The target is a SWIM-type domain-containing protein from Haloferacales, an order of salt-loving archaea. The site spans several strands, their neighboring loops and parts of nearby helices, and the binder is a nanobody.

Target sequence: MSSEPLGGYPDVELPDGFASSTSWERAEREDADVSPVNRVEWMVRVGNGALHRVVFALDGGKPVGECDCLGYKNRGWCTHVAAMYQRYVRQEIEVADVSEPVEAENARLWVKYRRGGQA

Starting nanobody: EVQLVESGGGLVQPGGSLTLSCAASGSIASIDILAWYRQAPGKKRELVAGIRSSGFIFYMDSVKGRFTISRDNAKNSVYLQMNSLRAEDTAVYYCTAEKTNRDTDLAIQYWGQGTLVTVSS

The two are predicted to dock like this:
Amino acid sequence: MSSEPLGGYPDVELPDGFASSTSWERAEREDADVSPVNRVEWMVRVGNGALHRVVFALDGGKPVGECDCLGYKNRGWCTHVAAMYQRYVRQEIEVADVSEPVEAENARLWVKYRRGGQA
Amino acid sequence: EVQLVESGGGLVQPGGSLTLSCAASGSIASIDILAWYRQAPGKKRELVAGIRSSGFIFYMDSVKGRFTISRDNAKNSVYLQMNSLRAEDTAVYYCTAEKTNRDTDLAIQYWGQGTLVTVSS
């Protein structure tokens, strides 16, 4: 019996001209630190910015992700997602596909925090 | 301003355990993230573990299951319990506190002086 897959993450929506966006250029120019937390979550800092929690994964081969920063919440794009996407296309990180089974321990921990860890 | 002082570093054999402590001399009540970083010789500093003010705890993948971060609000202190130590855990360990400006997304980080952990047979 396979583990229940994680899901419900939004597609990574690359805006028109994303590679010339300030979010993209900042992620390339400034020192970006990326630390894996679990199969789909990462802690990301770009330059002197705040440390943010970022989801970045594949869903059926398609990039999915989100960030807890205000820029992402307002525009659906940010330097932290850009930093993850850059590493993904350059094959610098291992990115899990959430359509595949995961170990139940990891899935339950992440689901708990996503669905109700704030209460 | 927050001042942080680490202690508890030392020499330990592989498979051993060590507890790092971090005492804060200023208030940590308004701190958004308390964390440990480490830096091995010739490498960039890297995040090890942290606690958000919400209570959310995170670990870098390579230490998960071996390290435990905790805080004691009464003692204004942060701890890192390190078990099953390996040679690659050898580094200077830094305690940090981060305060974030949500309008600008800039952070002020306060850093301790570091405490050396050496894992060697």

Numbering runs sequentially along each chain, without an antibody scheme. Every structure and outcome here comes from computation, with nothing measured in a lab.

At the start, the nanobody's CDR2 loop lies against a hydrophobic patch formed by the target's Val37, Met43 and Leu51, while CDR3 follows the target from Asn48 to His52. The target's charged Arg45, Arg53 and Asp68 also take part. Each trial mutates the working design, meaning the best nanobody so far, and is compared with it.

Leucine in place of Thr100 is likely a large setback. This CDR3 threonine rests against the target's Ala50, and with leucine the model cannot place the nanobody reliably. The larger side chain may not fit where the chains run so close.

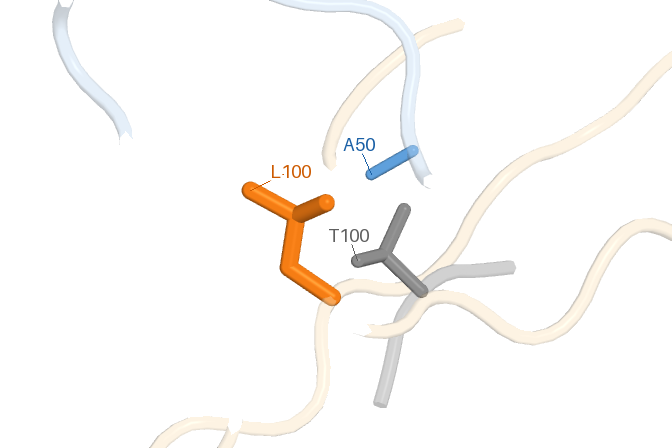
Leucine (orange) in place of Thr100 (gray), with the target's Ala50 in blue. Only one of the repeated predictions is pictured each time, with dashes for its possible hydrogen bonds; the text counts only contacts that most of the models share.

With methionine in place of Phe58 and glutamine in place of Asp105, predicted affinity falls sharply. Phe58 covers the target's hydrophobic patch, while Asp105 hydrogen bonds to target His52 and pairs backbone to backbone with Ala50. The variant has no trustworthy pose, and either mutation could be responsible.

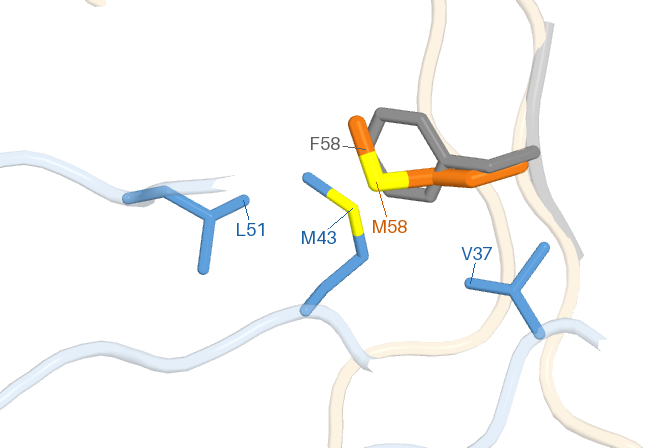
Methionine in place of Phe58, overlaid on the earlier pose beside target Val37, Met43 and Leu51.

Next come tryptophan in place of Arg52, arginine in place of Leu106 and tyrosine in place of Ala107, which by the model's reckoning make a much weaker binder. Arg52 forms a salt bridge with target Asp68 and a hydrogen bond to the backbone of Leu51. Leu106 and Ala107 lie along target Asn48, with Ala107 bonded to its backbone. All the replacements are bulkier, so crowding is plausible, but no reliable pose is available to show it.

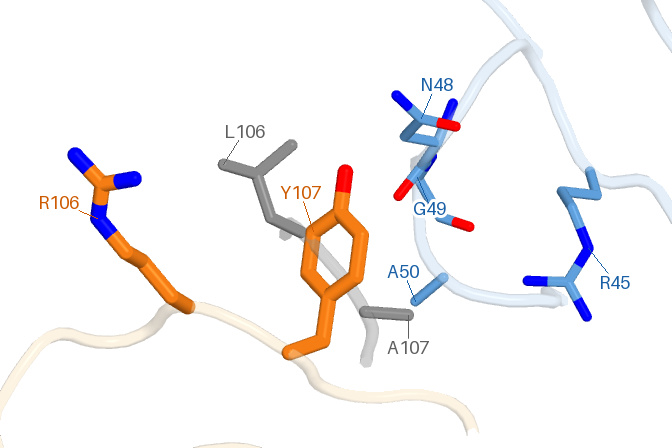
Arginine in place of Leu106 and tyrosine in place of Ala107, overlaid on the earlier pose near target Arg45, Asn48 and Ala50.

Leucine in place of Phe58, together with asparagine in place of Asp105, is likely a major step back. Both are conservative, yet they remove an aromatic ring from the hydrophobic patch and a negative charge from beside target His52. The model again finds no convincing placement, and the two effects cannot be separated.

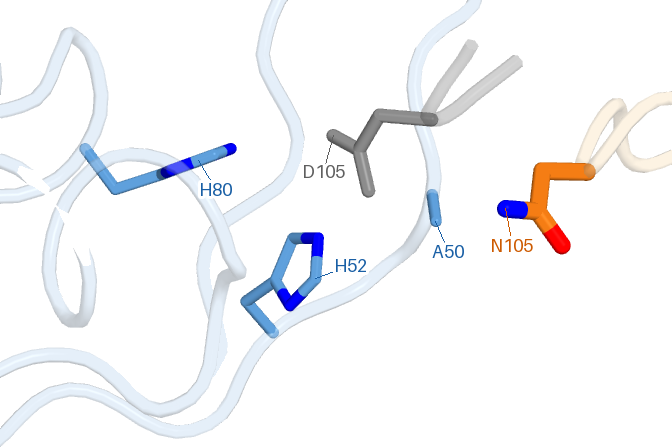
Asparagine in place of Asp105, overlaid on the earlier pose with target Ala50, His52 and His80.

With glutamate in place of Phe56, predicted affinity climbs. The phenylalanine leans against target Arg53, whereas glutamate forms a salt bridge with it. Pairing the charges seems to outweigh the loss of contact between binder Phe58 and target Val37. Glu56 enters the working design.

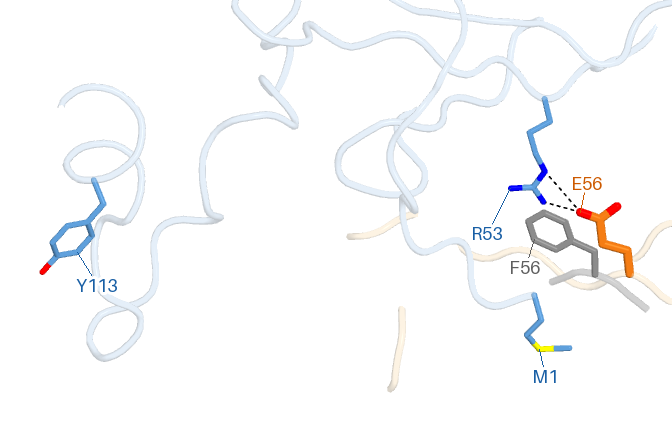
Glutamate in place of Phe56, with target Met1, Arg53 and Tyr113.

The variant with valine in place of Ile33 and serine in place of Arg52 is modelled as a far weaker binder. Ile33, in CDR1, touches target Leu51, and Arg52 reaches both that residue's backbone and Asp68. Shortening both side chains may leave this area unsupported, though the pose is too uncertain to tell.

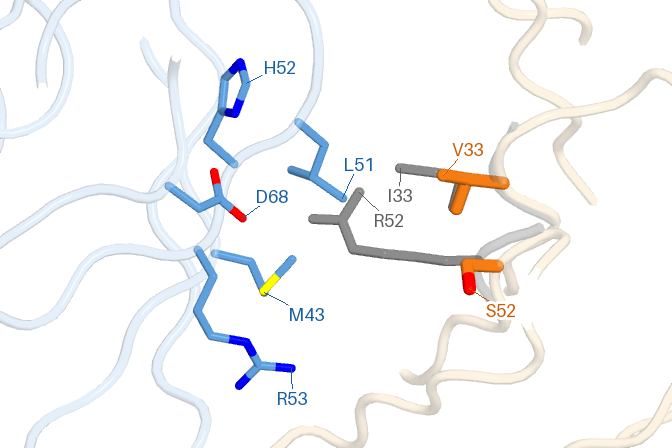
Valine in place of Ile33 and serine in place of Arg52, overlaid on the earlier pose near target Leu51 and Asp68.

Glutamate in place of Asp103, along with valine in place of Gln109, is likely an improvement. Position 103 has no consistent contact before or after. Gln109 presses on target Arg45, which valine only grazes, and the binder's framework Tyr37 gains a hydrogen bond to that arginine relative to the working design. Valine may leave room for this bond, although neither mutation is tested alone. Both are kept.

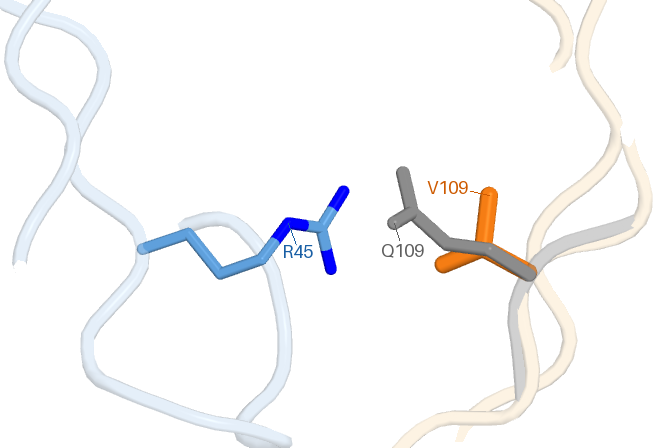
Valine in place of Gln109 beside target Arg45, with the earlier binder overlaid on the new pose.

With phenylalanine in place of Arg52 and tyrosine in place of Glu56, computed affinity rises. The salt bridges to target Asp68 and Arg53 disappear, and both rings settle against target Met43. Tyr56 also lies against Arg53 and hydrogen bonds to target Glu41, while binder Phe58 regains target Val37. An aromatic cluster over the hydrophobic patch appears to be worth more than the charge pairs it replaces. Both mutations carry forward.

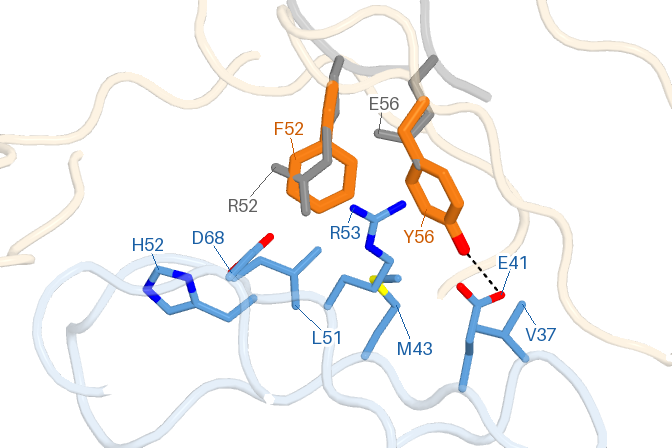
Phenylalanine in place of Arg52 and tyrosine in place of Glu56, with target Glu41, Met43, Arg53 and Asp68.

Valine in place of Ile33, glutamate in place of Lys99 and glutamate in place of Arg102 give a stronger binder, by the model's estimate. Val33 eases away from target Leu51, position 99 still has no steady partner, and Glu102 rests on target Leu70, which the arginine only brushed. Binder Asp105 gains a salt bridge to target Arg26 and a hydrogen bond to His80. It packs less against target His52, which binder Phe52 now touches. A more negative CDR3 may suit the basic residues nearby, but the credit belongs to the set, and all three mutations stay.

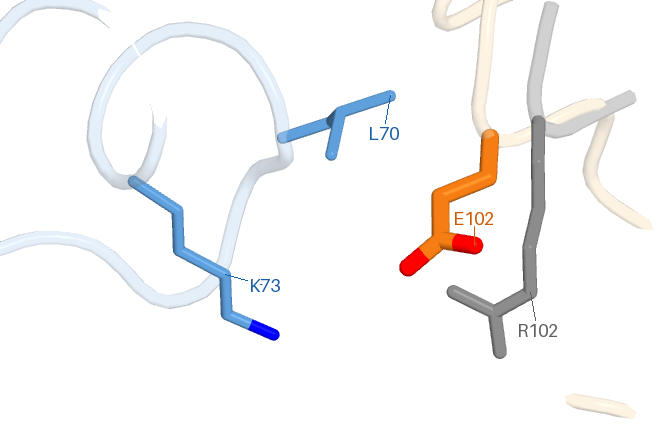
Glutamate in place of Arg102, with target Leu70 and Lys73.

Serine in place of Phe58, with asparagine in place of Glu102, is likely a severe setback. Where the ring covers target Val37, Met43 and Leu51, serine scarcely reaches Met43. Asn102 keeps only a glancing contact with target Leu70, and the binder's Phe52, Tyr56 and Met60 each lose some packing. Uncovering the hydrophobic patch is a plausible cause, though position 102 may contribute.

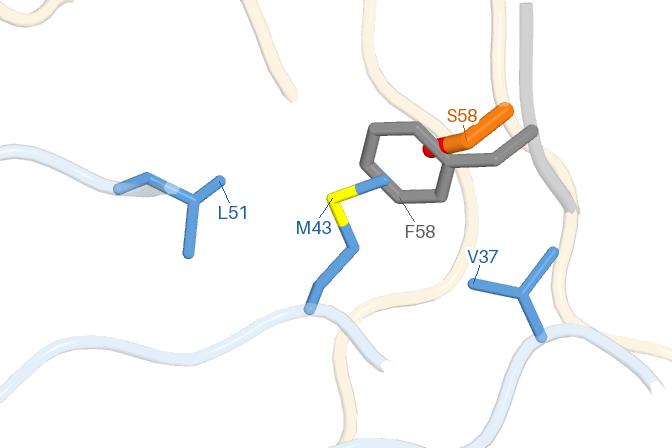
Serine in place of Phe58, with target Val37, Met43 and Leu51.

With arginine in place of Phe52 and aspartate in place of Glu99, expected affinity drops steeply. Arginine recovers its bonds to target Asp68 and the Leu51 backbone, but gives up the ring's packing against Met43, Leu51 and His52. Binder Tyr56 stops packing against target Glu41 and Met43, and Asp105 loses target His80. A new salt bridge from binder Lys44 to target Asp33 does not compensate. Since position 99 has no steady contact either way, disruption of the aromatic cluster seems the likelier explanation.

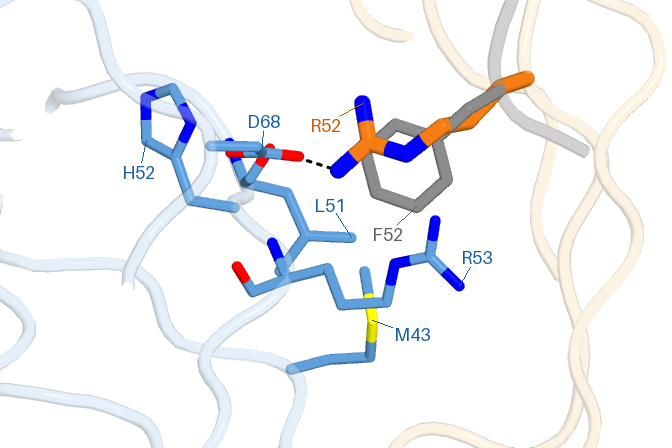
Arginine in place of Phe52, with target Met43, Leu51, His52 and Asp68.

Threonine in place of Leu106 makes about as good a binder as the working design, according to the model. Both side chains merely skim the target loop at Asn48 and Gly49, which may explain the tolerance, even though binder Asp105 loses its backbone bond to target Ala50. The working design keeps leucine.

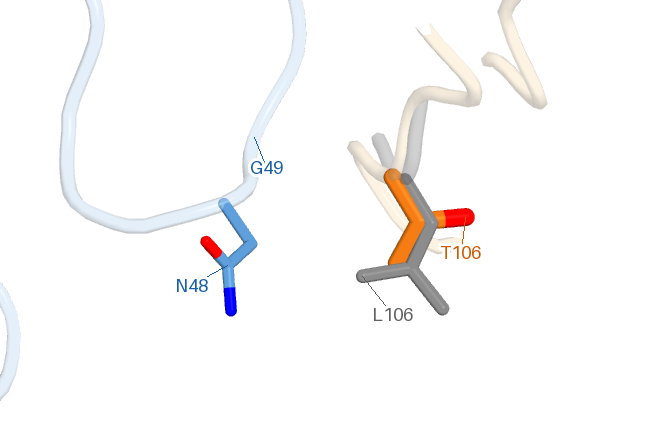
Threonine in place of Leu106, with target Asn48 and Gly49.

Combining arginine in place of Phe58, histidine in place of Thr100 and glutamate in place of Asp105 is likely a large loss. No dependable pose emerges. Judging from the old contacts, this set puts a charge on the hydrophobic patch, adds bulk beside target Ala50 and lengthens the acid that reaches target Arg26, His52 and His80. Any of these could hurt.

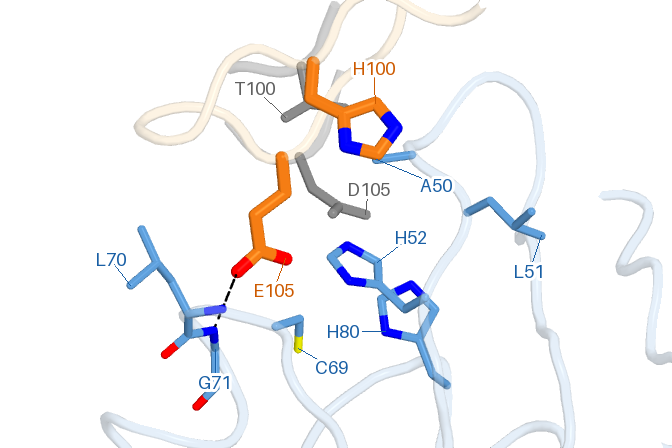
Histidine in place of Thr100 and glutamate in place of Asp105, near target Ala50, His52, Leu70 and His80.

With threonine in place of Asp105 and aspartate in place of Ala107, modelled affinity plunges. Thr105 holds none of the aspartate's polar contacts. Asp107 keeps alanine's contact with target Ala50, bonds to its backbone and also touches Gly49. The nanobody shifts, however, moving its Phe52 from target Leu51 and His52 toward Arg53 and lifting its Thr100 off Ala50. The new contacts apparently cannot replace those lost.

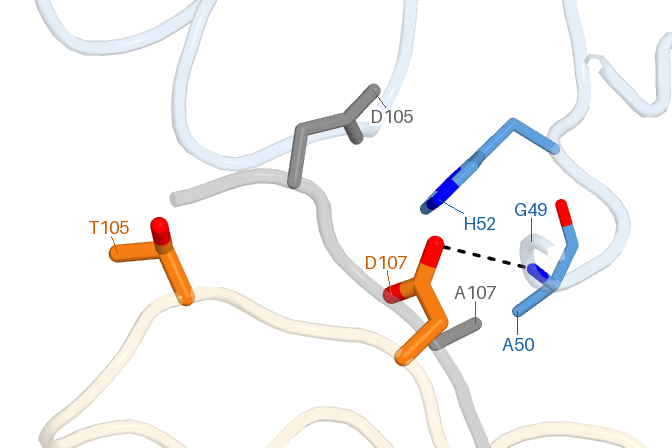
Threonine in place of Asp105 and aspartate in place of Ala107 near target Gly49, Ala50 and His52, with the earlier binder overlaid on the new pose.

Phenylalanine in place of Glu98 is predicted to make a weaker binder. The glutamate forms a salt bridge with target Arg45 and a hydrogen bond to the backbone of Leu51. The ring lies against both residues but can make neither bond, which probably accounts for the decline. The binder also loses contacts from Tyr37 to target Arg45, Phe52 to target His52 and Glu102 to target Leu70.

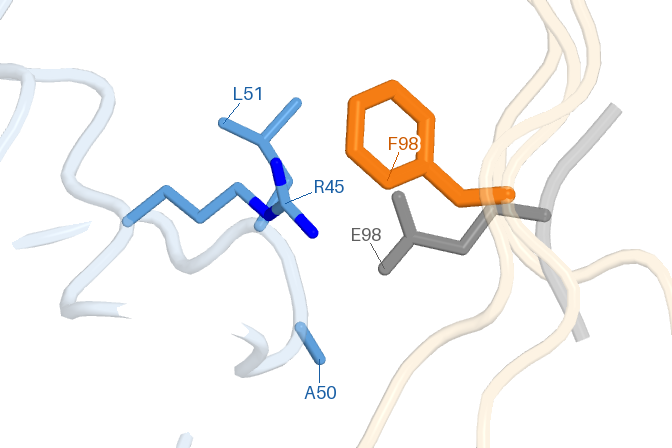
Phenylalanine in place of Glu98, with target Arg45, Ala50 and Leu51.

Glutamate in place of Tyr56, paired with tyrosine in place of Leu106, is likely a big step backward. Glu56 restores the salt bridge to target Arg53 but abandons Glu41 and Met43, while Tyr106 hardly meets target Asn48. Binder Phe52 loses target Leu51 and His52, and Asp105 loses target His80. Glutamate outranks phenylalanine at 56 when arginine occupies 52, but Phe52 may depend on a neighboring ring. A cost from Tyr106 cannot be excluded.

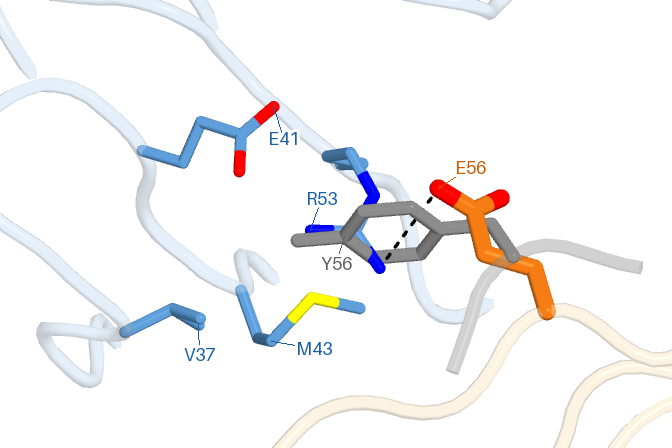
Glutamate in place of Tyr56, with target Val37, Glu41, Met43 and Arg53.

With isoleucine in place of Glu98, predicted affinity falls a long way. The bonds to target Arg45 and Leu51 vanish, leaving only faint contact with Leu51, and the binder's Tyr37, Phe52 and Glu102 lose the same contacts as with Phe98. Isoleucine may fare worse than phenylalanine because it offers so little packing in return.

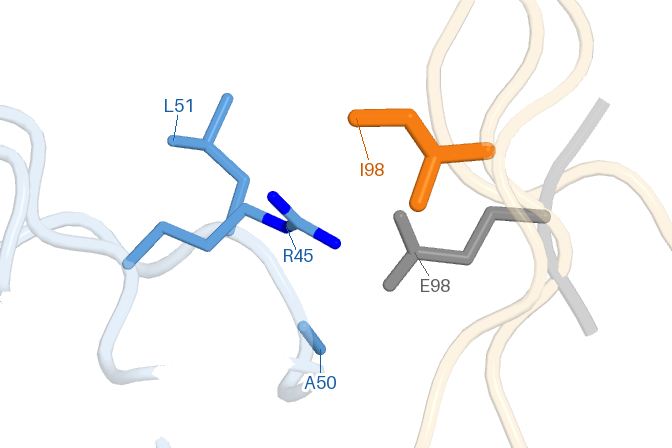
Isoleucine in place of Glu98, with target Arg45, Ala50 and Leu51.

The best design overall differs from the start by carrying Val33, Phe52, Tyr56, Glu99, Glu102, Glu103 and Val109. It is predicted to bind far better than the starting nanobody, and its interface is modelled with confidence.

Final sequence: EVQLVESGGGLVQPGGSLTLSCAASGSIASIDVLAWYRQAPGKKRELVAGIFSSGYIFYMDSVKGRFTISRDNAKNSVYLQMNSLRAEDTAVYYCTAEETNEETDLAIVYWGQGTLVTVSS

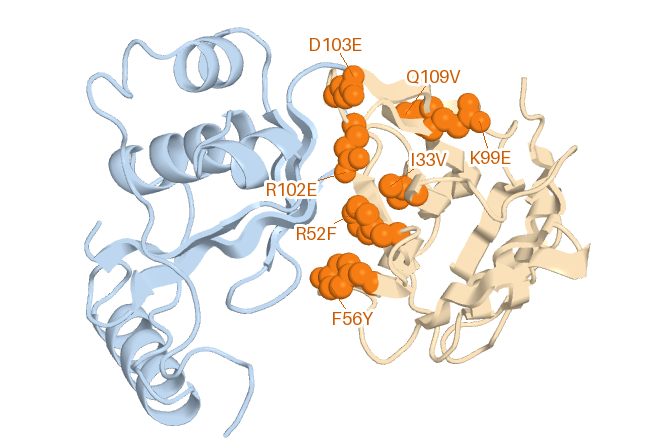
The final complex, with the target in pale blue, the binder in pale orange and side chains that differ from the start as orange spheres.

Against this target, the predictions favor an aromatic CDR2. The binder's Phe52, Tyr56 and Phe58 together cover the target's Val37, Met43 and Leu51, with the tyrosine also reaching Glu41 and Arg53. In CDR3 they favor well-placed acids: Glu98 for target Arg45, supported by binder Tyr37, and Asp105 for target Arg26, His52 and His80. Glu98 is backed by single mutations, while the case for Asp105, the aromatic cluster and extra negative charge at 99 and 102 rests on combinations.

Small side chains at binder positions 100 and 107 appear to suit the close approach to target Ala50, and position 106 accepts leucine or threonine. The predictions argue against adding bulk at 100, making 98 hydrophobic, replacing Asp105 even with a close relative, or breaking up the aromatic cluster to gain a salt bridge.